Mutations in an antibody Fv designed against a Clostridium excisionase

A lysine in a short loop between two strands is the most distinctive residue of this site on the target, an excisionase from Clostridium. The starting antibody Fv surrounds it with acidic side chains and also reaches across a neighboring helix and the loop that follows. All structures and binding outcomes here are computed predictions, and none has been checked by experiment.

Target sequence: MEELLKEILVELRKNSEKENAGDKLTYTLKECSYISGIGLNTLQEEISKQNSDFPFFKIGKKVMVDKKLFHQWLENISMVHQELRK

Starting design: VH: EVQLVESGGGLVQPGRSLRLSCTASGFTFSSYYMSWVRQAPGKGLEWVAEIYSKAQSYHTEYAESVKGRFTISRDDSKSIVYLQMNSLRTEDTALYYCTREITVYLPYYGLPYYAMDVWGKGTTVTVSS VL: DIQMTQSPSSVSASVGDRVTITCRASQSIFKSLNWYQQKPGKAPKLLIYAASNLQSGVPSRFSGSGSGTDFTLTISSLQPEDFASYFCQQEWSNTDTFGGGTKVEME

Folding the sequences together gives this model.
């Protein structure tokens, strides 16, 4: 878990340098909800599952999500017709 | 026996400072998050500040009403958590509780839950002219 | 900050009554809600964590339910020692927030 967080931080730095635009590299879960149209409670339930593949990391208790991994997750669940809220 | 004992309360004038202490015993203090919660006379509970364990780099969080004026800190070697209260206002008048926060993992959930499972008896802070 | 609206602010009840207290969050907190009991002159005591889980030593007449924004604490058959104030508290965000409290008093 800690090693994954370090890798995510490295990727966040690289992406920031490439974009050089001031765009956010991470989202809060509430922002993920707004951007995707998926309800906040549904995302909260999804990340709470022990076997979830939803990409997140934490700062304190606050859930944060890498922008690229979130969009990739959306793509993947669409392609396999994943049913959320189960 | 798990115990939290607060001290350092008193009567102070607005604009002054006061430092509260909470001495913990009966558990591995360094492994737990600690918090301060206050209760104004005849009012409800208001969370004030929280400090994480060493494993979380002693991360701190503050209620907006005290941010910039209060500082939470801890000394794991002495099992004490502190609340440094600067620029005190009359609305800071309250009974201040020290709390221990537990992390709970439930079956089928990969994220933890948190709750304040141990409370001290509190120490009274009165801010008035 | 997440606002917690607790109702009613007080309730008069008799021993044996079923008492229901509600708590509403200003945004979804999933199941990250705790309930505390506070008797006059005493520190709060944890009753329920993660919306529905009883803390050790808490009688089974207490139960909690809810997920998302709407939560309920139920006392199935009120006992004399249950006359107290009750507070909900969210812990989803980095800033913990309590409800305003509900005083349960003898009718």
């Amino acid at each position: 878990m800690e090693e994954l967080l370090k890798e995510i931080l490295v990727e966040l730095r690289k992406n920031s340098e490439k974009e050089n635009a001031g765009d956010k590299l991470t989202y809060t879960l509430k922002e993920c909800s707004y951007i995707s149209g998926i309800g906040l409670n549904t995302l909260q339930e999804e990340i709470s599952k022990q076997n979830s593949d939803f990409p997140f990391f934490k700062i304190g208790k606050k859930v944060m999500v890498d922008k690229k991994l979130f969009h990739q997750w959306l793509e993947n669940i669409s392609m396999v017709h994943q049913e959320l809220r189960k | 026996e798990v115990q939290l004992v607060e001290s350092g309360g008193g009567l102070v004038q607005p604009g002054r400072s006061l430092r509260l202490s909470c001495t913990a015993s009966g558990f591995t203090f360094s492994s737990y998050y600690m918090s301060w919660v206050r209760q104004a006379p005849g009012k409800g509970l208001e969370w004030v500040a929280e400090i994480y364990s060493k494993a979380q780099s002693y991360h701190t969080e503050y209620a907006e009403s005290v941010k910039g004026r209060f500082t939470i800190s801890r000394d794991d070697s002495k099992s004490i958590v502190y609340l440094q209260m600067n620029s005190l206002r009359t609305e800071d008048t309250a009974l201040y509780y020290c709390t221990r926060e537990i992390t709970v993992y439930l079956p089928y959930y990969g994220l933890p839950y948190y709750a304040m499972d141990v409370w001290g008896k509190g120490t009274t802070v009165t801010v008035s002219s | 900050d997440i606002q917690m609206t607790q109702s009613p602010s007080s309730v008069s009840a008799s021993v044996g009554d079923r008492v229901t207290i509600t708590c509403r969050a200003s945004q979804s907190i999933f199941k990250s809600l705790n309930w505390y009991q506070q008797k006059p002159g005493k520190a709060p005591k944890l009753l329920i964590y993660a919306a529905s889980n009883l803390q050790s030593g808490v009688p089974s007449r207490f139960s909690g339910s809810g997920s998302g924004t709407d939560f309920t604490l139920t006392i199935s058959s009120l006992q004399p020692e249950d006359f107290a104030s009750y507070f909900c508290q969210q812990e989803w965000s980095n800033t913990d927030t309590f409800g305003g409290g509900t005083k349960v008093e003898m009718e």

Numbering is sequential along each chain and follows no antibody scheme. Antibody residues are marked heavy or light, and unmarked residues belong to the target. The lysine, K61, forms salt bridges with heavy E50, heavy E101 and light D96. CDR-L1 lies along the helix around Q44, while CDR-H3 covers its end near S48. The starting design serves as the current lead until a variant surpasses it.

Heavy L111F enlarges a CDR-H3 leucine that rests against I47, S48 and F56. The predicted change in binding is a large decrease. The variant cannot be placed reliably on the target, so its contacts are unknown. The space between the helix and F56 may suit a branched aliphatic side chain better than a rigid ring.

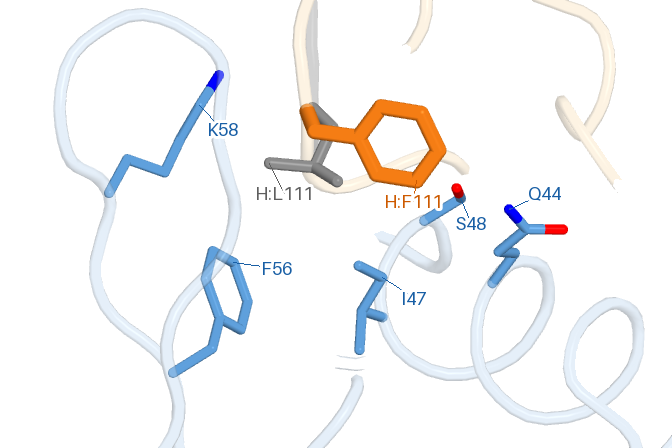
Heavy L111F is overlaid on the earlier design's pose near I47, S48 and F56, with the old side chain gray, the new one orange and target residues blue. In every panel, a dashed line is a polar contact in that particular model; the text follows the consensus of the predictions, so the two can differ.

Light F30K puts lysine in place of a CDR-L1 phenylalanine that covers Q44, E45 and S48 and hydrogen bonds to Q44 through its backbone. Predicted affinity for the target is greatly reduced. No dependable complex emerges. Lysine could in principle pair with E45, but its narrow, charged chain is probably a poor substitute for a broad ring against the helix.

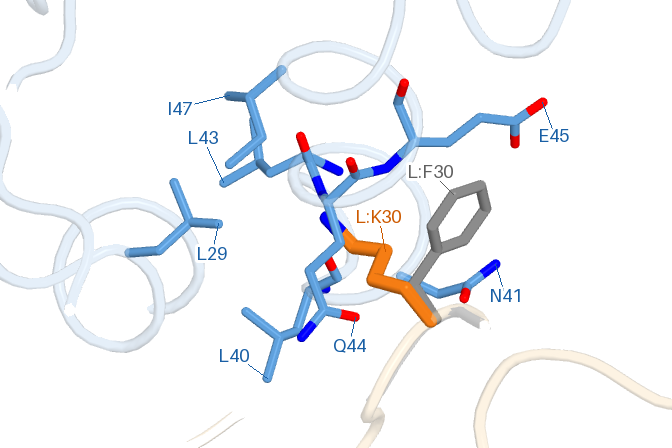
Light F30K is overlaid on the earlier design's pose near N41, Q44 and E45.

Heavy Q56R, L106P and L111Y are made together. The first two positions have no stable target contact, while heavy L111 meets I47, S48 and F56. Incorporating these mutations is expected to reduce affinity sharply, and the binding geometry is uncertain. Another ring at heavy position 111 may crowd the site, although the proline or added charge could also be responsible.

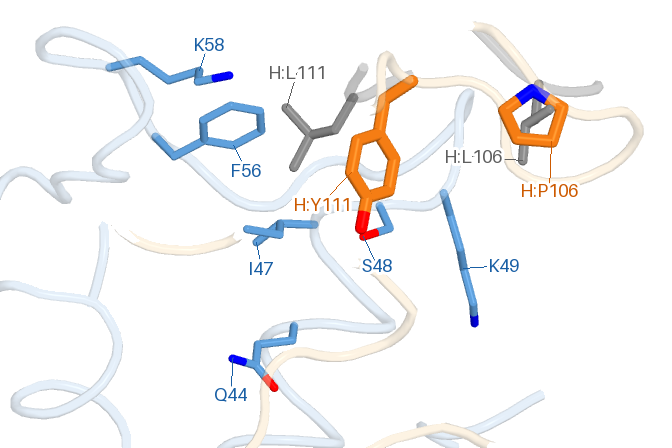
Heavy L111Y and L106P are overlaid on the earlier design's pose, with I47, S48 and F56 drawn.

Heavy Y114F removes the hydroxyl from a CDR-H3 tyrosine that lies against K61. The computed effect on binding is a decrease. The variant has no well-defined placement, so contacts cannot explain the loss. Because the ring is retained, the result suggests a role for the hydroxyl.

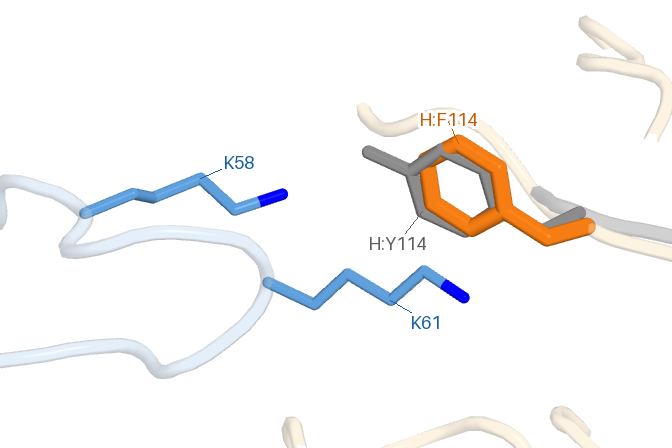
Heavy Y114F is shown with K58 and K61.

Heavy G110R adds a long side chain to a CDR-H3 position whose only contact is a main-chain hydrogen bond with the backbone of S48. Modelled affinity improves, and this variant becomes the current lead. The arginine keeps that bond, adds hydrogen bonds to the backbone of I47, K49, S52 and F54, and lies against K49, Q50, S52 and F56. Heavy Y109 loses its contact with S48. Carbonyls at the end of a helix and in loops often lack partners within the protein, and the guanidinium group probably gains by donating to several at once.

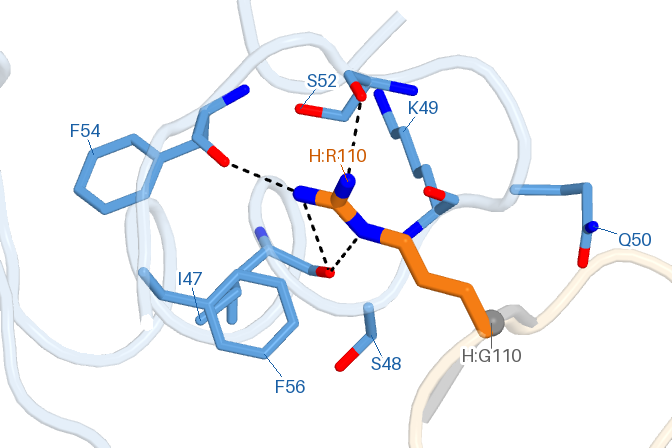
Heavy G110R is shown with I47, S48, K49, Q50, S52, F54 and F56.

Light F30L exchanges the ring covering Q44, E45 and S48 for a smaller hydrophobic group. Incorporating it is predicted to reduce affinity. Leucine reaches only Q44, and the backbone hydrogen bond to that residue disappears. Hydrophobicity alone seems insufficient here without the breadth to span the helix surface.

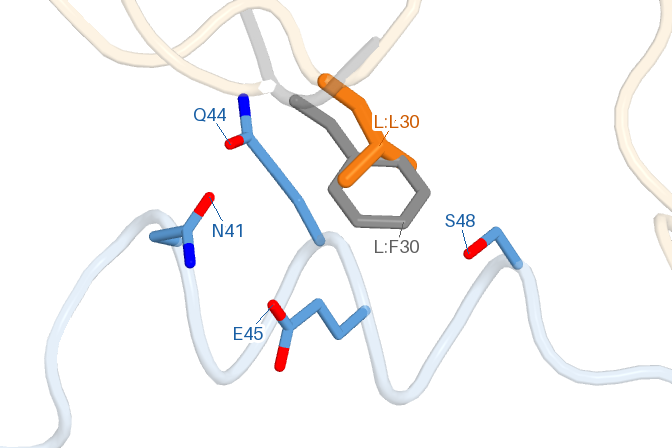
Light F30L is shown with Q44, E45 and S48.

Heavy Y52F alters a CDR-H2 tyrosine that, in the current lead, contacts G60 and K61 and hydrogen bonds to the K61 backbone. The predicted change in binding is an increase, and the mutation is carried forward with heavy G110R. Phenylalanine gives up the hydrogen bond but stays against both residues, while heavy H59 gains contact with G60 and heavy Y109 returns to S48. The bond may not have repaid the cost of taking the hydroxyl out of water.

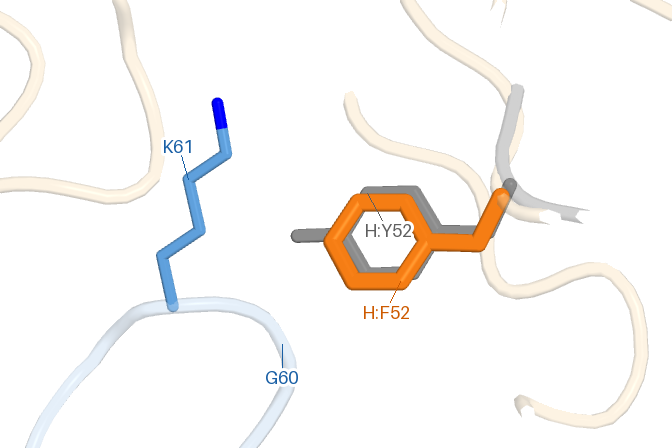
Heavy Y52F is shown with G60 and K61.

Heavy Y108T is combined with light Q27W and S28F. Heavy Y108 shares a backbone hydrogen bond with Q50, and light Q27 touches L40. Light S28 sits against L40 and N41 and hydrogen bonds to N41 and Q44. Computed affinity after these mutations is much lower, with no trustworthy model of the complex. Replacing the small, bonded serine with a bulky ring is a plausible cause, but its effect cannot be separated from the others.

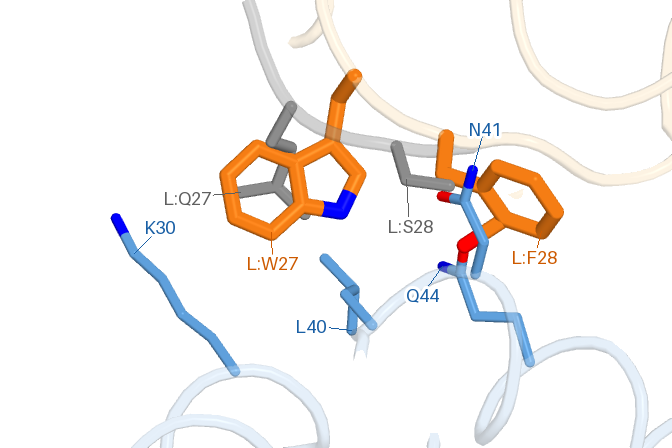
Light S28F and Q27W are shown with K30, L40, N41 and Q44.

Light N94M replaces a CDR-L3 asparagine that hydrogen bonds to the backbone of I59, K61 and K62 and leans on K62. The mutation is expected to weaken binding. Methionine touches K61 and K62 but makes none of those bonds. Heavy Y33 gains contact with K61, while the light D96 salt bridge is lost, as are the contacts of heavy H59 with G60 and light W92 with V63. The amide probably helps align the target loop with its other partners.

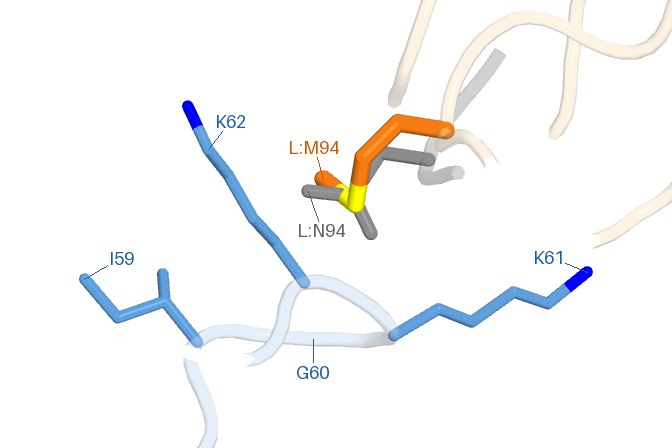
Light N94M is shown with I59, G60, K61 and K62.

Heavy R110S shortens the arginine that bonds to the backbone of I47, K49, S52 and F54. The modelled result is a decrease in binding. Serine retains only the main-chain bond with S48 and contact with Q50, and light N94 no longer leans on K62. A short polar group apparently lacks the reach and the multiple donors that this loop can use.

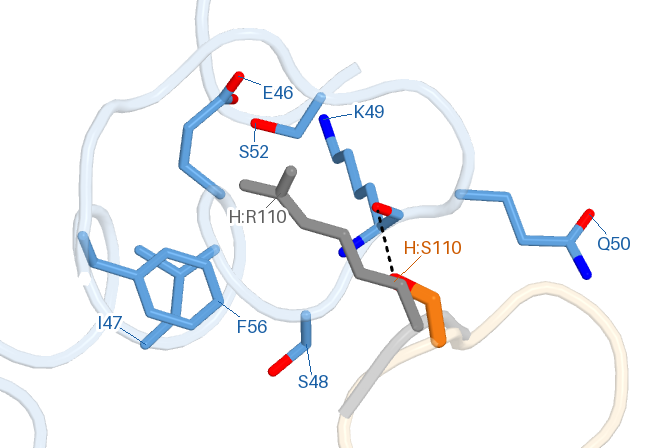
Heavy R110S is shown with I47, S48, K49, Q50, S52 and F56.

Light F30R substitutes arginine for the phenylalanine over Q44, E45 and S48. Predicted affinity is reduced. Arginine keeps both the packing and the backbone bond with Q44 and forms a hydrogen bond to S48. However, it no longer covers E45 and S48, forms no salt bridge with E45, and leaves light W92 out of contact with V63. As with lysine and leucine, losing the broad aromatic surface is the likely cost.

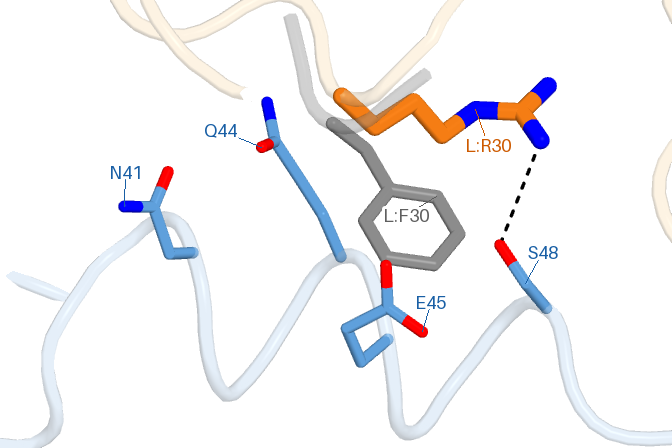
Light F30R is shown with Q44, E45 and S48.

Heavy Y114F is tested again, now alongside heavy R110 and F52, in a current lead whose tyrosine still lies against K61. Incorporating it is predicted to lower affinity. This time the complex can be modelled, and phenylalanine keeps the K61 contact. The contacts therefore leave the loss unexplained, although the preference for the hydroxyl holds in both backgrounds.

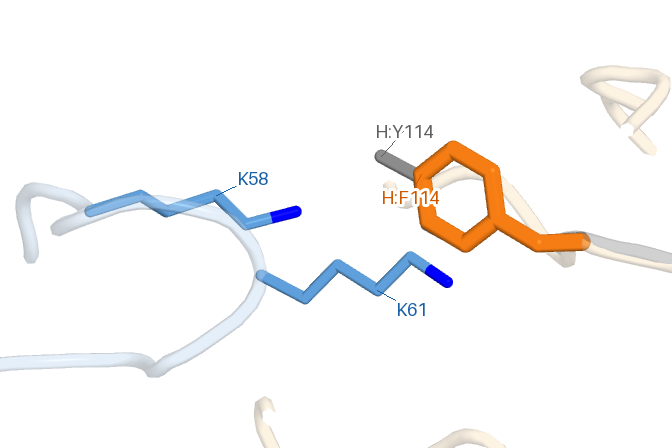
Heavy Y114F is shown beside K58 and K61.

Heavy L111N, heavy Y114H and light S28Y together change the leucine against I47, S48 and F56, the tyrosine beside K61, and the serine bonded to N41 and Q44. Computed binding falls steeply, and no convincing arrangement on the target is found. Lost hydrophobic contact, a smaller ring at K61 and crowding against the helix could each contribute.

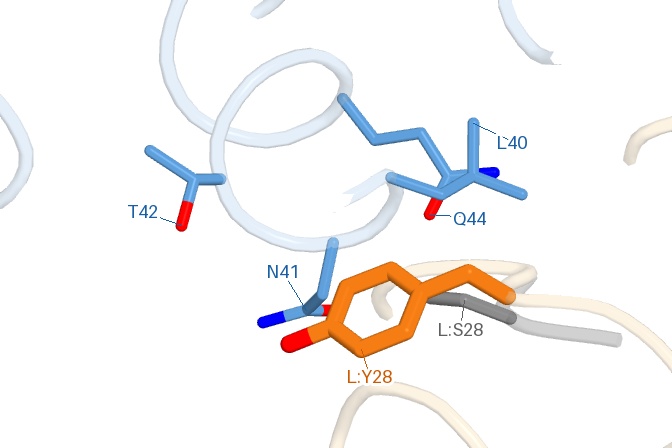
Light S28Y is overlaid on the earlier design's pose near L40, N41 and Q44.

Heavy P112R is made with light W92L and S93A. Heavy P112 only grazes K58, as light S93 does K61, whereas light W92 contacts L29, Q44 and V63. Expected affinity is greatly reduced, and the new contacts cannot be assigned. Removing proline may loosen CDR-H3, and arginine may repel K58, but the light chain mutations could share the blame.

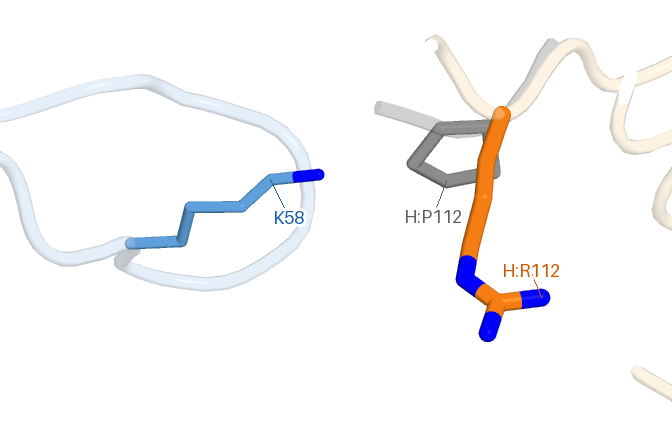
Heavy P112R is overlaid on the earlier design's pose near K58.

Heavy Y114A removes the entire ring that flanks K61. This mutation is predicted to reduce affinity severely, leaving no reliable bound structure. The loss exceeds that seen with phenylalanine, which suggests that the ring matters in addition to its hydroxyl, perhaps by supporting the aliphatic part of the lysine.

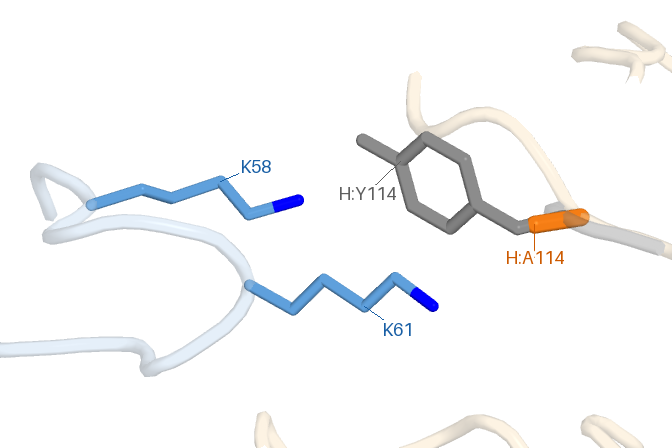
Heavy Y114A is shown with K58 and K61.

Heavy Y33L, heavy Y108G and light W92T each replace an aromatic residue with a smaller one. Heavy Y33, in CDR-H1, has no persistent contact, heavy Y108 bonds to Q50 through the backbone, and light W92 touches L29, Q44 and V63. The predicted change in binding is an increase, and all three mutations enter the current lead. Heavy G108 preserves the Q50 bond, which needs no side chain. Heavy L33 just brushes K61, and light T92 makes only marginal contact with K61 and K62. These contacts do not account for the gain, and no single mutation can be credited.

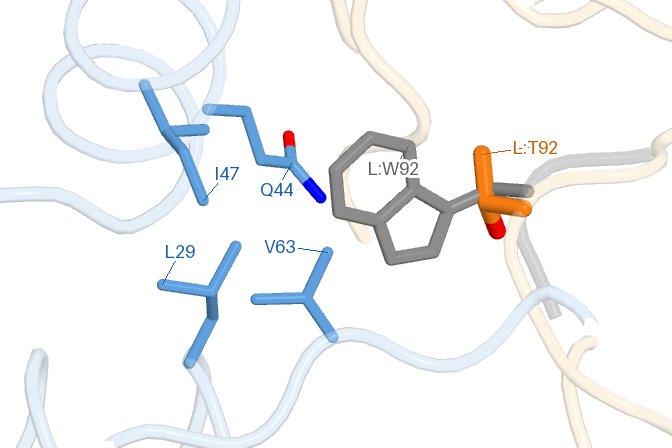
Light W92T is shown with L29, Q44, I47 and V63.

Light S28D places a carboxylate where serine nestles against L40 and N41 and hydrogen bonds to N41 and Q44. Modelled affinity after this mutation is greatly reduced. Aspartate keeps only a contact with N41 and loses the hydrogen bonds. It is larger than serine, costly to remove from water and unable to donate a side-chain hydrogen bond, any of which could matter so close to the helix.

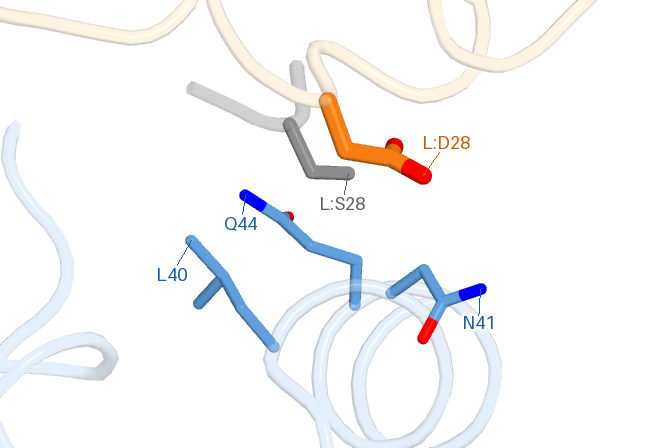
Light S28D is shown with L40, N41 and Q44.

The best design overall carries heavy Y33L, Y52F, Y108G and G110R together with light W92T. Its predicted binding is far better than that of the starting design, and its interface is modelled with moderate confidence.

Final design: VH: EVQLVESGGGLVQPGRSLRLSCTASGFTFSSYLMSWVRQAPGKGLEWVAEIFSKAQSYHTEYAESVKGRFTISRDDSKSIVYLQMNSLRTEDTALYYCTREITVYLPGYRLPYYAMDVWGKGTTVTVSS VL: DIQMTQSPSSVSASVGDRVTITCRASQSIFKSLNWYQQKPGKAPKLLIYAASNLQSGVPSRFSGSGSGTDFTLTISSLQPEDFASYFCQQETSNTDTFGGGTKVEME

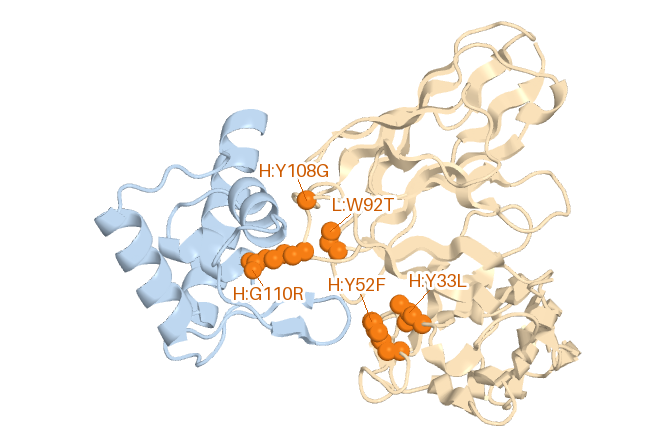
The final complex is shown with the target pale blue, the antibody pale orange and the side chains that differ from the start as orange spheres.

Around K61, the predictions favor a binder that combines acidic and aromatic partners. Heavy E50, heavy E101 and light D96 supply the salt bridges, although none of them is varied here. Phenylalanine is preferred to tyrosine at heavy position 52, while the reverse holds at heavy position 114, where a hydrogen bond to K58 in the final complex offers a possible reason. Light position 94 is better served by asparagine, which bonds to the loop backbone, than by methionine.

Along the helix and the loop beyond it, the predictions favor arginine at heavy position 110 to reach the target backbone, leucine at heavy position 111 against I47 and F56, phenylalanine at light position 30 across Q44, E45 and S48, and a small serine at light position 28 for N41 and Q44. Smaller residues at heavy positions 33 and 108 and light position 92 are favored as a set. The changes to avoid, on the same computed evidence, are shortening heavy R110, putting a ring at heavy position 111, trimming heavy Y114, trading light F30 for an aliphatic or basic residue, and introducing negative charge, or probably bulk, at light position 28.